Target, a bacterial zinc-binding protein: MSECCGGGKTKVVYACSGSADVGEISDKTARALSKSGFAKMTCLAGVGADLSGFVESAKGADENIVIDGCPVACARKILEHAGVTPKSYILTEMGLIKGQTPVTEEVVQVVTRLIKGAKTCCDGDNSGARGCCCG

Starting antibody Fv: VH: EVQLVESGGGLVQPGGSLRLSCAASGFDIYSESIHWVRQAPGKGLEWVARIMELFGLTNYADSVKGRFTISADTSKNTAYLQMNSLRAEDTAVYYCARFNTRRGRYSFDYWGQGTLVTVSS VL: DIQMTQSPSSLSASVGDRVTITCRASQDIYFFLAWYQQKPGKAPKLLIYSASSLQSGVPSRFSGSGSGTDFTLTISSLQPEDFATYYCQQVDDFPFTFGQGTKVEIK

The two are predicted to dock like this:
């Protein structure tokens, strides 16, 4: 096992777990990321309720990952309200359609892999963007 | 440049079958949402089917469920619409289109030229 | 299915006119609304996405507005090349559905 892996960063993940299929997928994806050791899943509601322990934990993390099912982006907005700029993933921007996406392990694992391998820039639908890290 | 080119349209009798092709260039269909949209002569637009190969997802309009099958061959960068048990009301120009969801765009940003399917006795 | 009701079904206008086309959804579709232009014998062309965002390469005389159930496409000063049929489309849920179209004709 390599000692030089990037395990020194504190990564925290939050999901907006609505009743819709994409909300369930966001929750299951956050749990999969946590179980794999990629990030530590914590309570979004605690940050939303302005509870100091959760807010300070968000502020202290090296990276905050939020997963939202749709562009309302409740998880992103909660972190931003607390003064934290998260890495935001919106499942409908990744090609899923609310109300029409089976909540399966296969779908969750694809989302999980995309987040683990994600670049921090655009996905390439703007061919003239040379400033992106997708290279 | 992004292009979509349909082929395979023609005249077919009711109850017959036809397979449409949508050849894509300038992007990889594996990670894109590829759709078929049809337009009966003198009528509006009707969504038909979708494939999102990356997720293994397909969706169909109720009017074609059980008769049409959308598929993709990513090695040829081509999507297909297999149309079985064709009816007169399936007569239309069939477009393939790319549905862009990136950066909140949620729209069909590229369309093929269309291919005409005529179902007639 | 989400029904999209577009109005008017046709209109006649002169070059330079301000044109307004409306589109109403049978349920809340938030901002999941696109507008397309289609000329005879051609594929639709994207004008507006997400209710109000102008697609790259589309002239600024086109604008979209609205959210929820009521949406509007406006052409601020109609040009000769704008005589076409216009469609709204909801993209909130499958099946994606289009309005019936609005034919804009020269007066």
């Amino acid at each position: 096992m390599s000692e030089c892996c990037g395990g020194g960063k504190t990564k925290v993940v939050y999901a907006c777990s609505g009743s819709a299929d994409v909300g369930e997928i966001s929750d299951k994806t956050a749990r999969a990321l946590s179980k794999s050791g990629f990030a530590k899943m914590t309570c979004l509601a605690g940050v939303g309720a302005d509870l100091s322990g959760f807010v300070e934990s968000a502020k202290g993390a090296d990276e905050n990952i939020v997963i939202d099912g749709c562009p309302v982006a409740c998880a992103r907005k909660i972190l931003e309200h607390a003064g934290v700029t998260p890495k935001s993933y919106i499942l409908t921007e990744m090609g899923l359609i609310k109300g029409q996406t089976p909540v399966t392990e296969e779908v969750v694992q694809v989302v999980t892999r995309l987040i683990k391998g994600a670049k921090t820039c655009c996905d390439g639908d703007n061919s003239g963007a040379r400033g992106c890290c997708c290279g | 440049e992004v292009q979509l080119v349909e082929s395979g349209g023609g005249l077919v009798q009711p109850g017959g079958s036809l397979r449409l092709s949508c050849a894509a260039s300038g992007f990889d269909i594996y990670s894109e949402s590829i759709h078929w949209v049809r337009q009966a002569p003198g009528k509006g637009l009707e969504w038909v089917a979708r494939i999102m190969e990356l997720f293994g997802l397909t969706n169909y309009a109720d009017s074609v469920k059980g008769r049409f099958t959308i598929s993709a061959d990513t090695s040829k960068n081509t999507a297909y619409l297999q149309m079985n048990s064709l009816r007169a009301e399936d007569t239309a120009v069939y477009y393939c289109a790319r549905f862009n969801t990136r950066r909140g765009r949620y729209s069909f940003d590229y369309w093929g030229q269309g291919t005409l399917v005529t179902v007639s006795s | 299915d989400i029904q999209m009701t577009q109005s008017p079904s046709s209109l006649s206008a002169s070059v330079g006119d301000r044109v307004t086309i409306t589109c109403r959804a049978s349920q809340d579709i938030y901002f999941f609304l696109a507008w397309y232009q289609q000329k005879p014998g051609k594929a639709p062309k994207l004008l507006i996405y997400s209710a109000s965002s102008l697609q790259s390469g589309v002239p600024s005389r086109f604008s979209g507005s609205g959210s929820g159930t009521d949406f509007t496409l406006t052409i601020s000063s109609l040009q000769p090349e704008d005589f076409a049929t216009y469609y709204c489309q909801q993209v909130d849920d499958f099946p994606f559905t289009f309005g019936q179209g609005t034919k804009v004709e020269i007066k």

The site centres on the target's loop from Met94 to Pro102, together with Thr92 and Glu93, a helical face bearing Val107, Val110 and Val111, and a separate loop at Pro71. Binder residues carry H: for the heavy chain or L: for the light chain, and target residues have no prefix. Numbering is sequential along each chain. All structures and binding outcomes here are computed predictions, and none comes from an experiment.

At the start, CDR-H2 lays H:Phe55 against Leu96 and the helical valines. In CDR-H3, H:Thr101 meets Glu93, and H:Tyr106 spans Pro71 and Thr92. CDR-L1 also covers Pro71, while CDR-L3 meets Ile97 and Gln100.

Variant 1, H:T101S + L:F94L, ranks higher than the start and becomes the running best. H:Ser101 gives up threonine's packing on Glu93 and moves its hydrogen bond from the Glu93 backbone to that of Thr92. L:Leu94 still lies against Ile97 and Gln100, but its backbone now bonds to Lys98 instead of Gln100. Elsewhere, H:Arg50 gains packing on Ile97, and H:Met52 and H:Phe55 on Gly95. The smaller side chains may let the central loop settle closer. Both mutations carry forward.

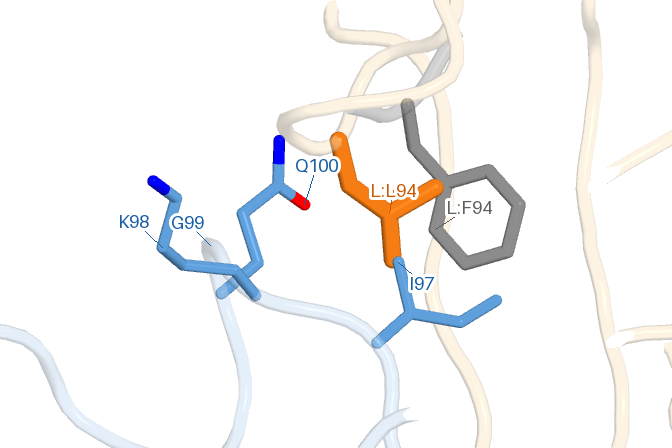
L:F94L beside Ile97, Lys98 and Gln100, with the old side chain gray, the new one orange and target residues blue. Dashes in these pictures mark polar contacts in a single prediction; the text goes by what most predictions agree on, which may be fewer bonds.

Variant 2, H:F55I + L:F31I, ranks far lower than the running best. H:Ile55 keeps Gly95, Leu96 and Val110 but falls short of Val107 and Val111, and L:Ile31 loses the ring's contact with Pro71. Packing by H:Leu54 on Val110 and H:Phe99 on Ile97 also disappears. Isoleucine is hydrophobic too, so reach and shape probably matter.

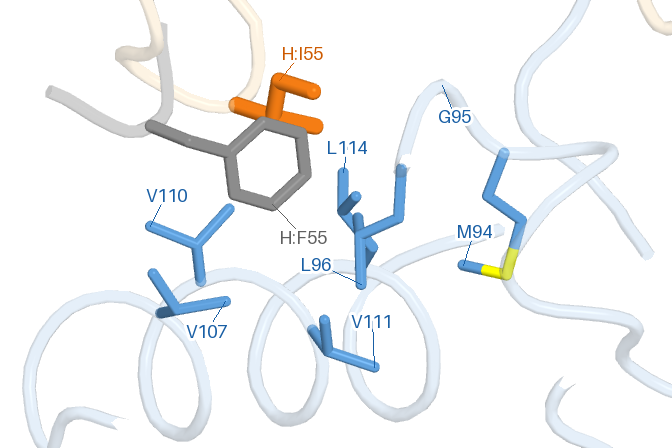
H:F55I with Gly95, Leu96, Val107, Val110 and Val111.

Variant 3, H:R50H + H:F55W, also lands far lower. Tryptophan retains all of phenylalanine's partners, adds Met94 and Leu114, and hydrogen-bonds to the Met94 backbone. However, H:His50 only grazes Ile97, and H:Leu57, H:Asn59 and H:Phe99 let go of Pro102, Gln100 and Ile97, respectively. Either the shorter histidine or the bulkier tryptophan could be loosening the fit along the central loop.

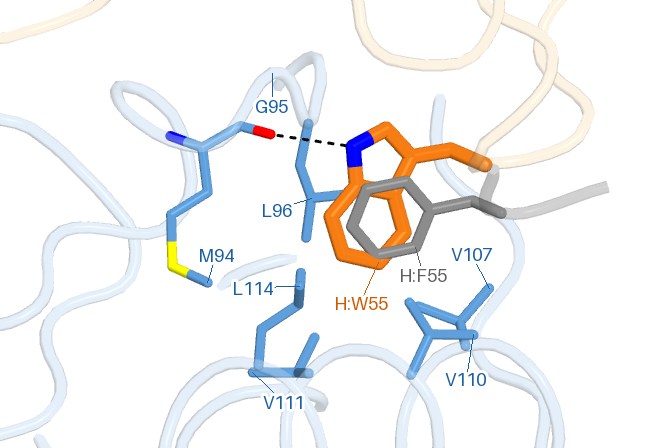
H:F55W with Met94, Leu96, the helical valines and Leu114.

With H:Y30I + H:Y106K, variant 4 ranks far lower. H:Tyr30 only brushes Arg113, whereas H:Tyr106 packs against Pro71 and Thr92 and hydrogen-bonds to the latter. Neither replacement holds a steady contact. New hydrogen bonds form elsewhere to Glu93 and Gln100, while heavy-chain contacts with Gly95, Ile97 and Gln100 are lost. Removing H:Tyr106 seems the likelier cause, since a flexible lysine offers no flat ring for the proline to rest on.

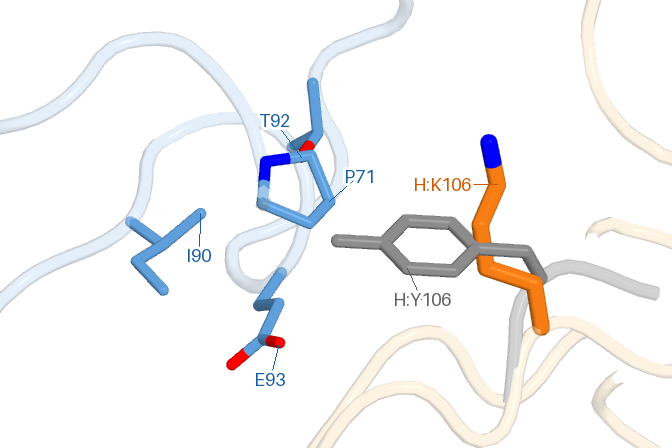
H:Y106K near Pro71, Ile90, Thr92 and Glu93.

Variant 5, H:F55D + H:L57P, falls far below the running best. No reliable binding arrangement is predicted, so its contacts cannot be read. Aspartate would bring a charge into the hydrophobic patch under H:Phe55. Proline replaces the leucine that covers Pro102 and may also distort CDR-H2.

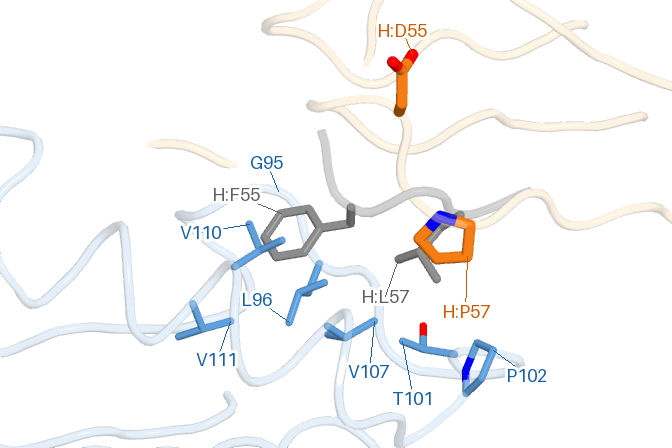
H:F55D + H:L57P laid onto the earlier design's pose, with Leu96, Pro102 and the helical valines.

Variant 6, H:F55P + H:Y106E, likewise ranks far lower, and its placement on the target is uncertain. The pair removes one aromatic ring from the valine patch and another from Pro71 and Thr92. Presumably a compact proline and a charged glutamate cannot replace that nonpolar surface.

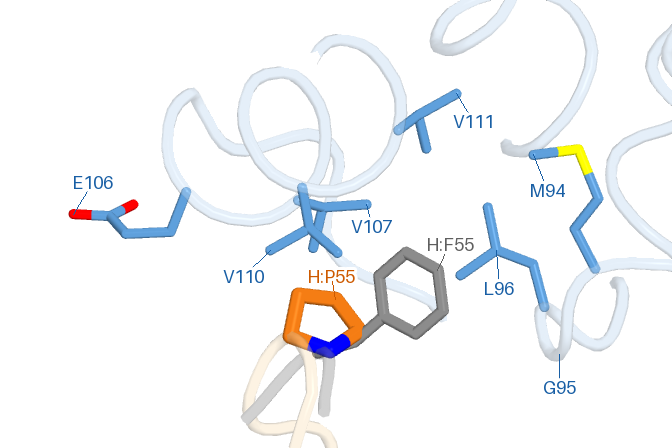
H:F55P laid onto the earlier design's pose, with Gly95, Leu96 and the helical valines.

For variant 7, H:L54Y + L:F31Y, the rank is far lower. H:Tyr54 keeps Val110 and adds Leu114, while L:Tyr31 stays on Pro71. The only lost contact is that of H:Met52 with Gly95, so the contacts do not explain a drop this large.

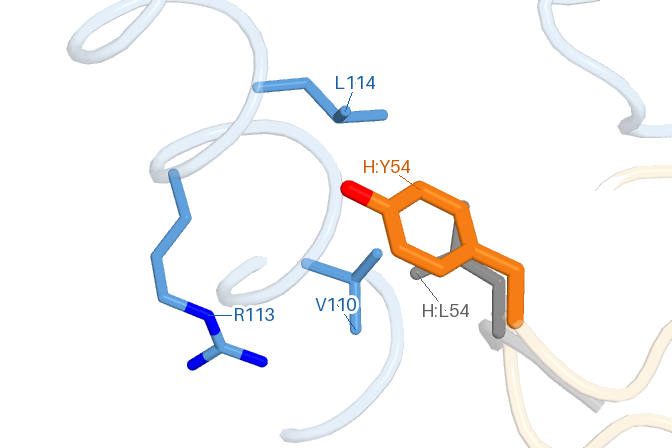
H:L54Y beside Val110, Arg113 and Leu114.

Variant 8, H:F55L + H:F99Y, ranks lower. H:Leu55 holds Gly95 and Leu96 but loses the helical valines, while H:Tyr99 rests on Ile97 as phenylalanine does. The missing helix contact is a plausible cause, although a cost from the new hydroxyl cannot be excluded.

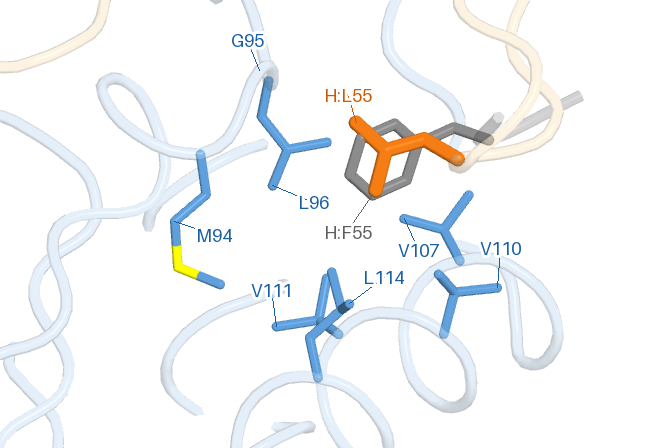
H:F55L with Gly95, Leu96, Val107, Val110 and Val111.

Variant 9, L:F32W + L:L94F, ranks about level with the running best and is not kept. L:Trp32 still covers Pro71. L:Phe94 keeps Ile97 and Gln100 but lacks the backbone bond to Lys98. The pose shifts, with CDR-H3 gaining contacts at Glu93 and CDR-H2 losing them at Gly95 and Gln100. These changes may roughly cancel.

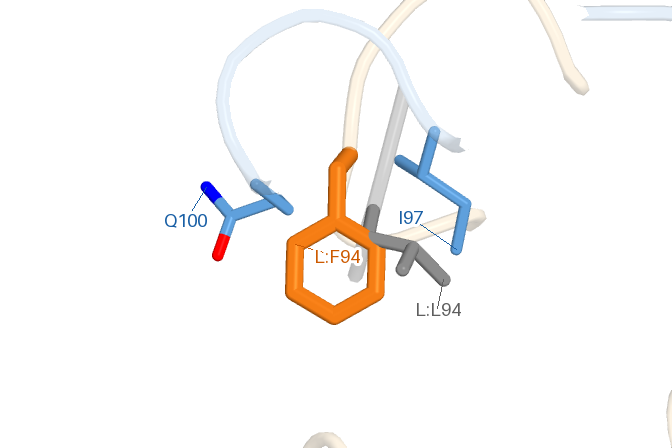
L:L94F beside Ile97 and Gln100, with the old binder laid onto the new pose.

Variant 10, L:F32L + L:D93M, ranks higher, and both mutations join the running best. L:Leu32 maintains the contact with Pro71. L:Met93 gives up the salt bridge that aspartate by now makes with Lys98, yet still packs against that lysine, and L:Tyr30 gains contact with Val72. Methionine may suit the lysine's hydrocarbon stem, and the smaller leucine may let CDR-L1 approach more closely, but their contributions cannot be separated.

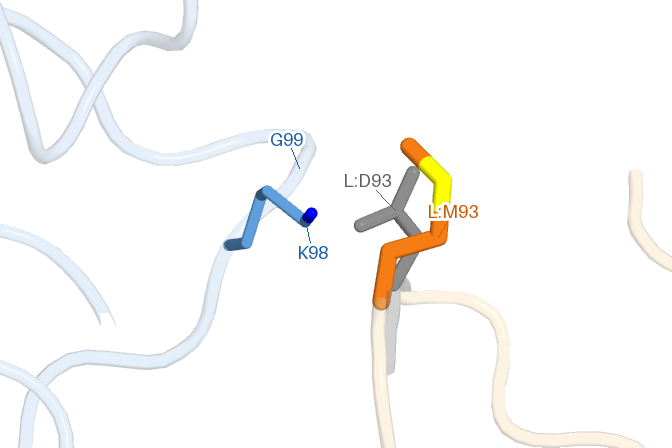
L:D93M next to Lys98 and Gly99.

Variant 11, H:F55R + H:S101R, ranks far lower than the new running best. H:Arg55 leaves Gly95, Leu96 and the valines for Leu114 and a hydrogen bond to the Met94 backbone. H:Arg101 switches from Thr92 to Glu93. Neighbouring contacts rearrange, with packing lost at Ile97, Pro102 and Val110. The new contacts apparently do not make up for uncovering the hydrophobic patch.

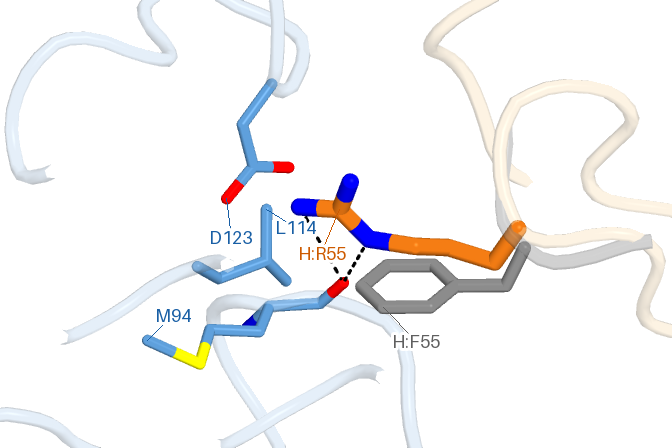
H:F55R with Met94, Leu114 and Asp123, with the old binder laid onto the new pose.

Variant 12, H:S101T + H:R103G, leaves the rank essentially unchanged, and the running best stands. H:Thr101 trades the bond to the Thr92 backbone for bonding and packing at Glu93, where H:Tyr106 also gains a hydrogen bond. H:Arg103 only skims Glu93, and glycine makes no lasting contact, which suggests that this arginine contributes little.

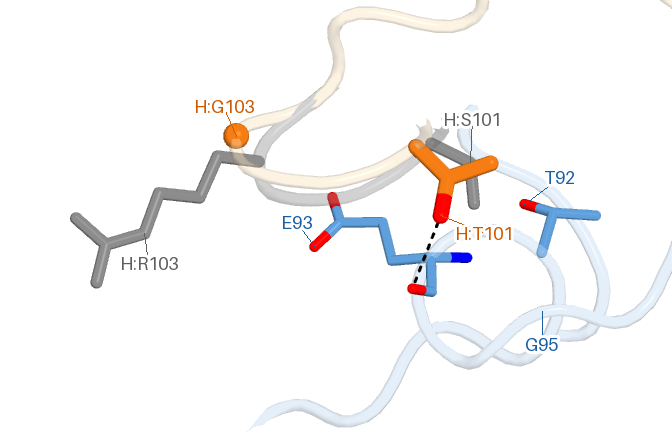
H:S101T + H:R103G near Thr92, Glu93 and Gly95.

Variant 13, H:F55H + L:L94Y, comes out far lower. H:His55 keeps Gly95 and Leu96 and bonds to the Met94 backbone, but loses the valines. L:Tyr94 retains Ile97 and the backbone bond to Lys98, exchanging Gln100 for Gly99. Histidine's smaller, more polar ring is probably a poor match for the helix, though the tyrosine may share the cost.

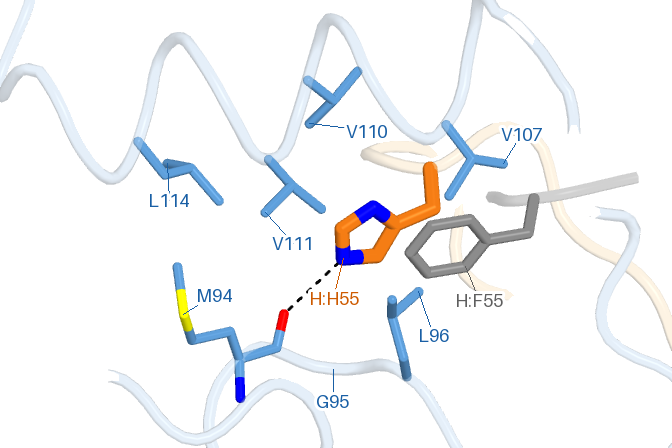
H:F55H with Met94, Gly95, Leu96 and the helical valines.

Variant 14, H:S101D + L:D92E, ranks about the same and is not carried forward. H:Asp101 exchanges the Thr92 bond for packing on Glu93, a hydrogen bond to the Gly95 backbone and a salt bridge with Arg130. H:Ser31, H:Glu32 and H:Leu54 also engage Arg130, and L:Glu92 preserves aspartate's salt bridge with Lys98 while adding packing. The extra contacts bring no net gain, perhaps because charged groups must shed water to make them.

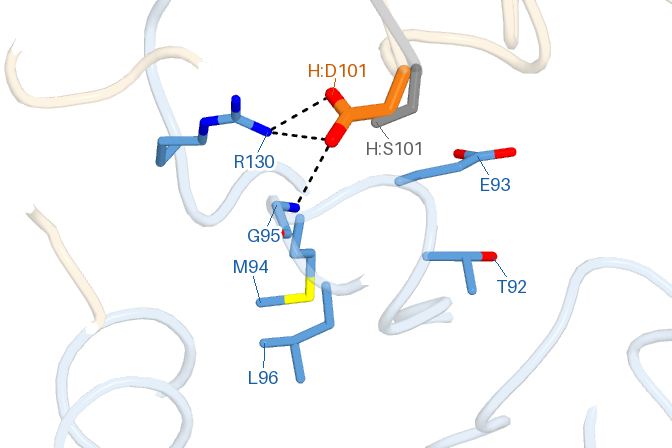
H:S101D with Thr92, Glu93, Gly95 and Arg130, with the old binder laid onto the new pose.

The overall best is variant 10, which carries H:T101S + L:F32L + L:D93M + L:F94L. It ranks far higher than the start, and its interface is predicted with confidence.

Final design: VH: EVQLVESGGGLVQPGGSLRLSCAASGFDIYSESIHWVRQAPGKGLEWVARIMELFGLTNYADSVKGRFTISADTSKNTAYLQMNSLRAEDTAVYYCARFNSRRGRYSFDYWGQGTLVTVSS VL: DIQMTQSPSSLSASVGDRVTITCRASQDIYFLLAWYQQKPGKAPKLLIYSASSLQSGVPSRFSGSGSGTDFTLTISSLQPEDFATYYCQQVDMLPFTFGQGTKVEIK

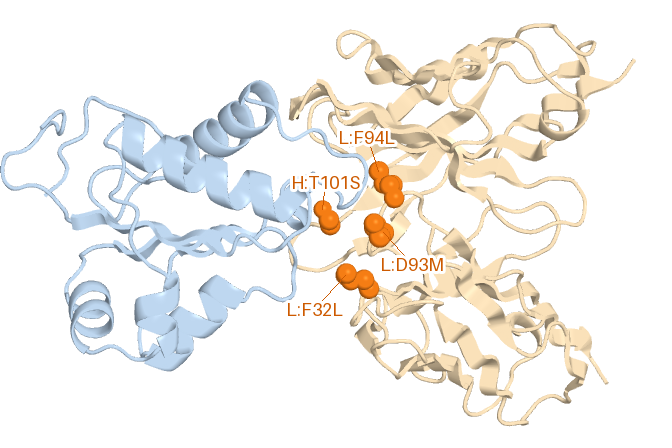
The whole final complex, with the target pale blue, the binder pale orange and side chains that differ from the start as orange spheres.

Against this target, the predictions favor phenylalanine at H:55, spanning Gly95, Leu96 and the helical valines. Every variant that replaces it ranks lower, although each also carries a second mutation. They also favor tyrosine at H:106, which offers a ring to Pro71 and a hydrogen bond to Thr92. Around these, the preferred design covers Ile97 with H:Arg50, H:Phe99, L:Leu94 and L:Phe96, Pro102 with H:Leu57, and Val110 and Leu114 with H:Leu54. H:Arg50, H:Asn59, H:Ser101 and L:Leu94 add hydrogen bonds to the target's backbone.

On the light chain, the predictions favor medium-sized nonpolar side chains at L:32, L:93 and L:94, with L:Phe31 kept on Pro71 and an acidic residue at L:92 facing Lys98. These preferences rest on paired mutations, and there is some latitude: variants with L:Trp32 and L:Phe94, or with threonine or aspartate at H:101, rank about level. The changes to avoid are smaller, bulkier or more polar residues at H:55, a charge at H:106, and tyrosines at H:54 and L:31 together. Extra hydrogen bonds are not predicted to compensate for losing the central hydrophobic fit.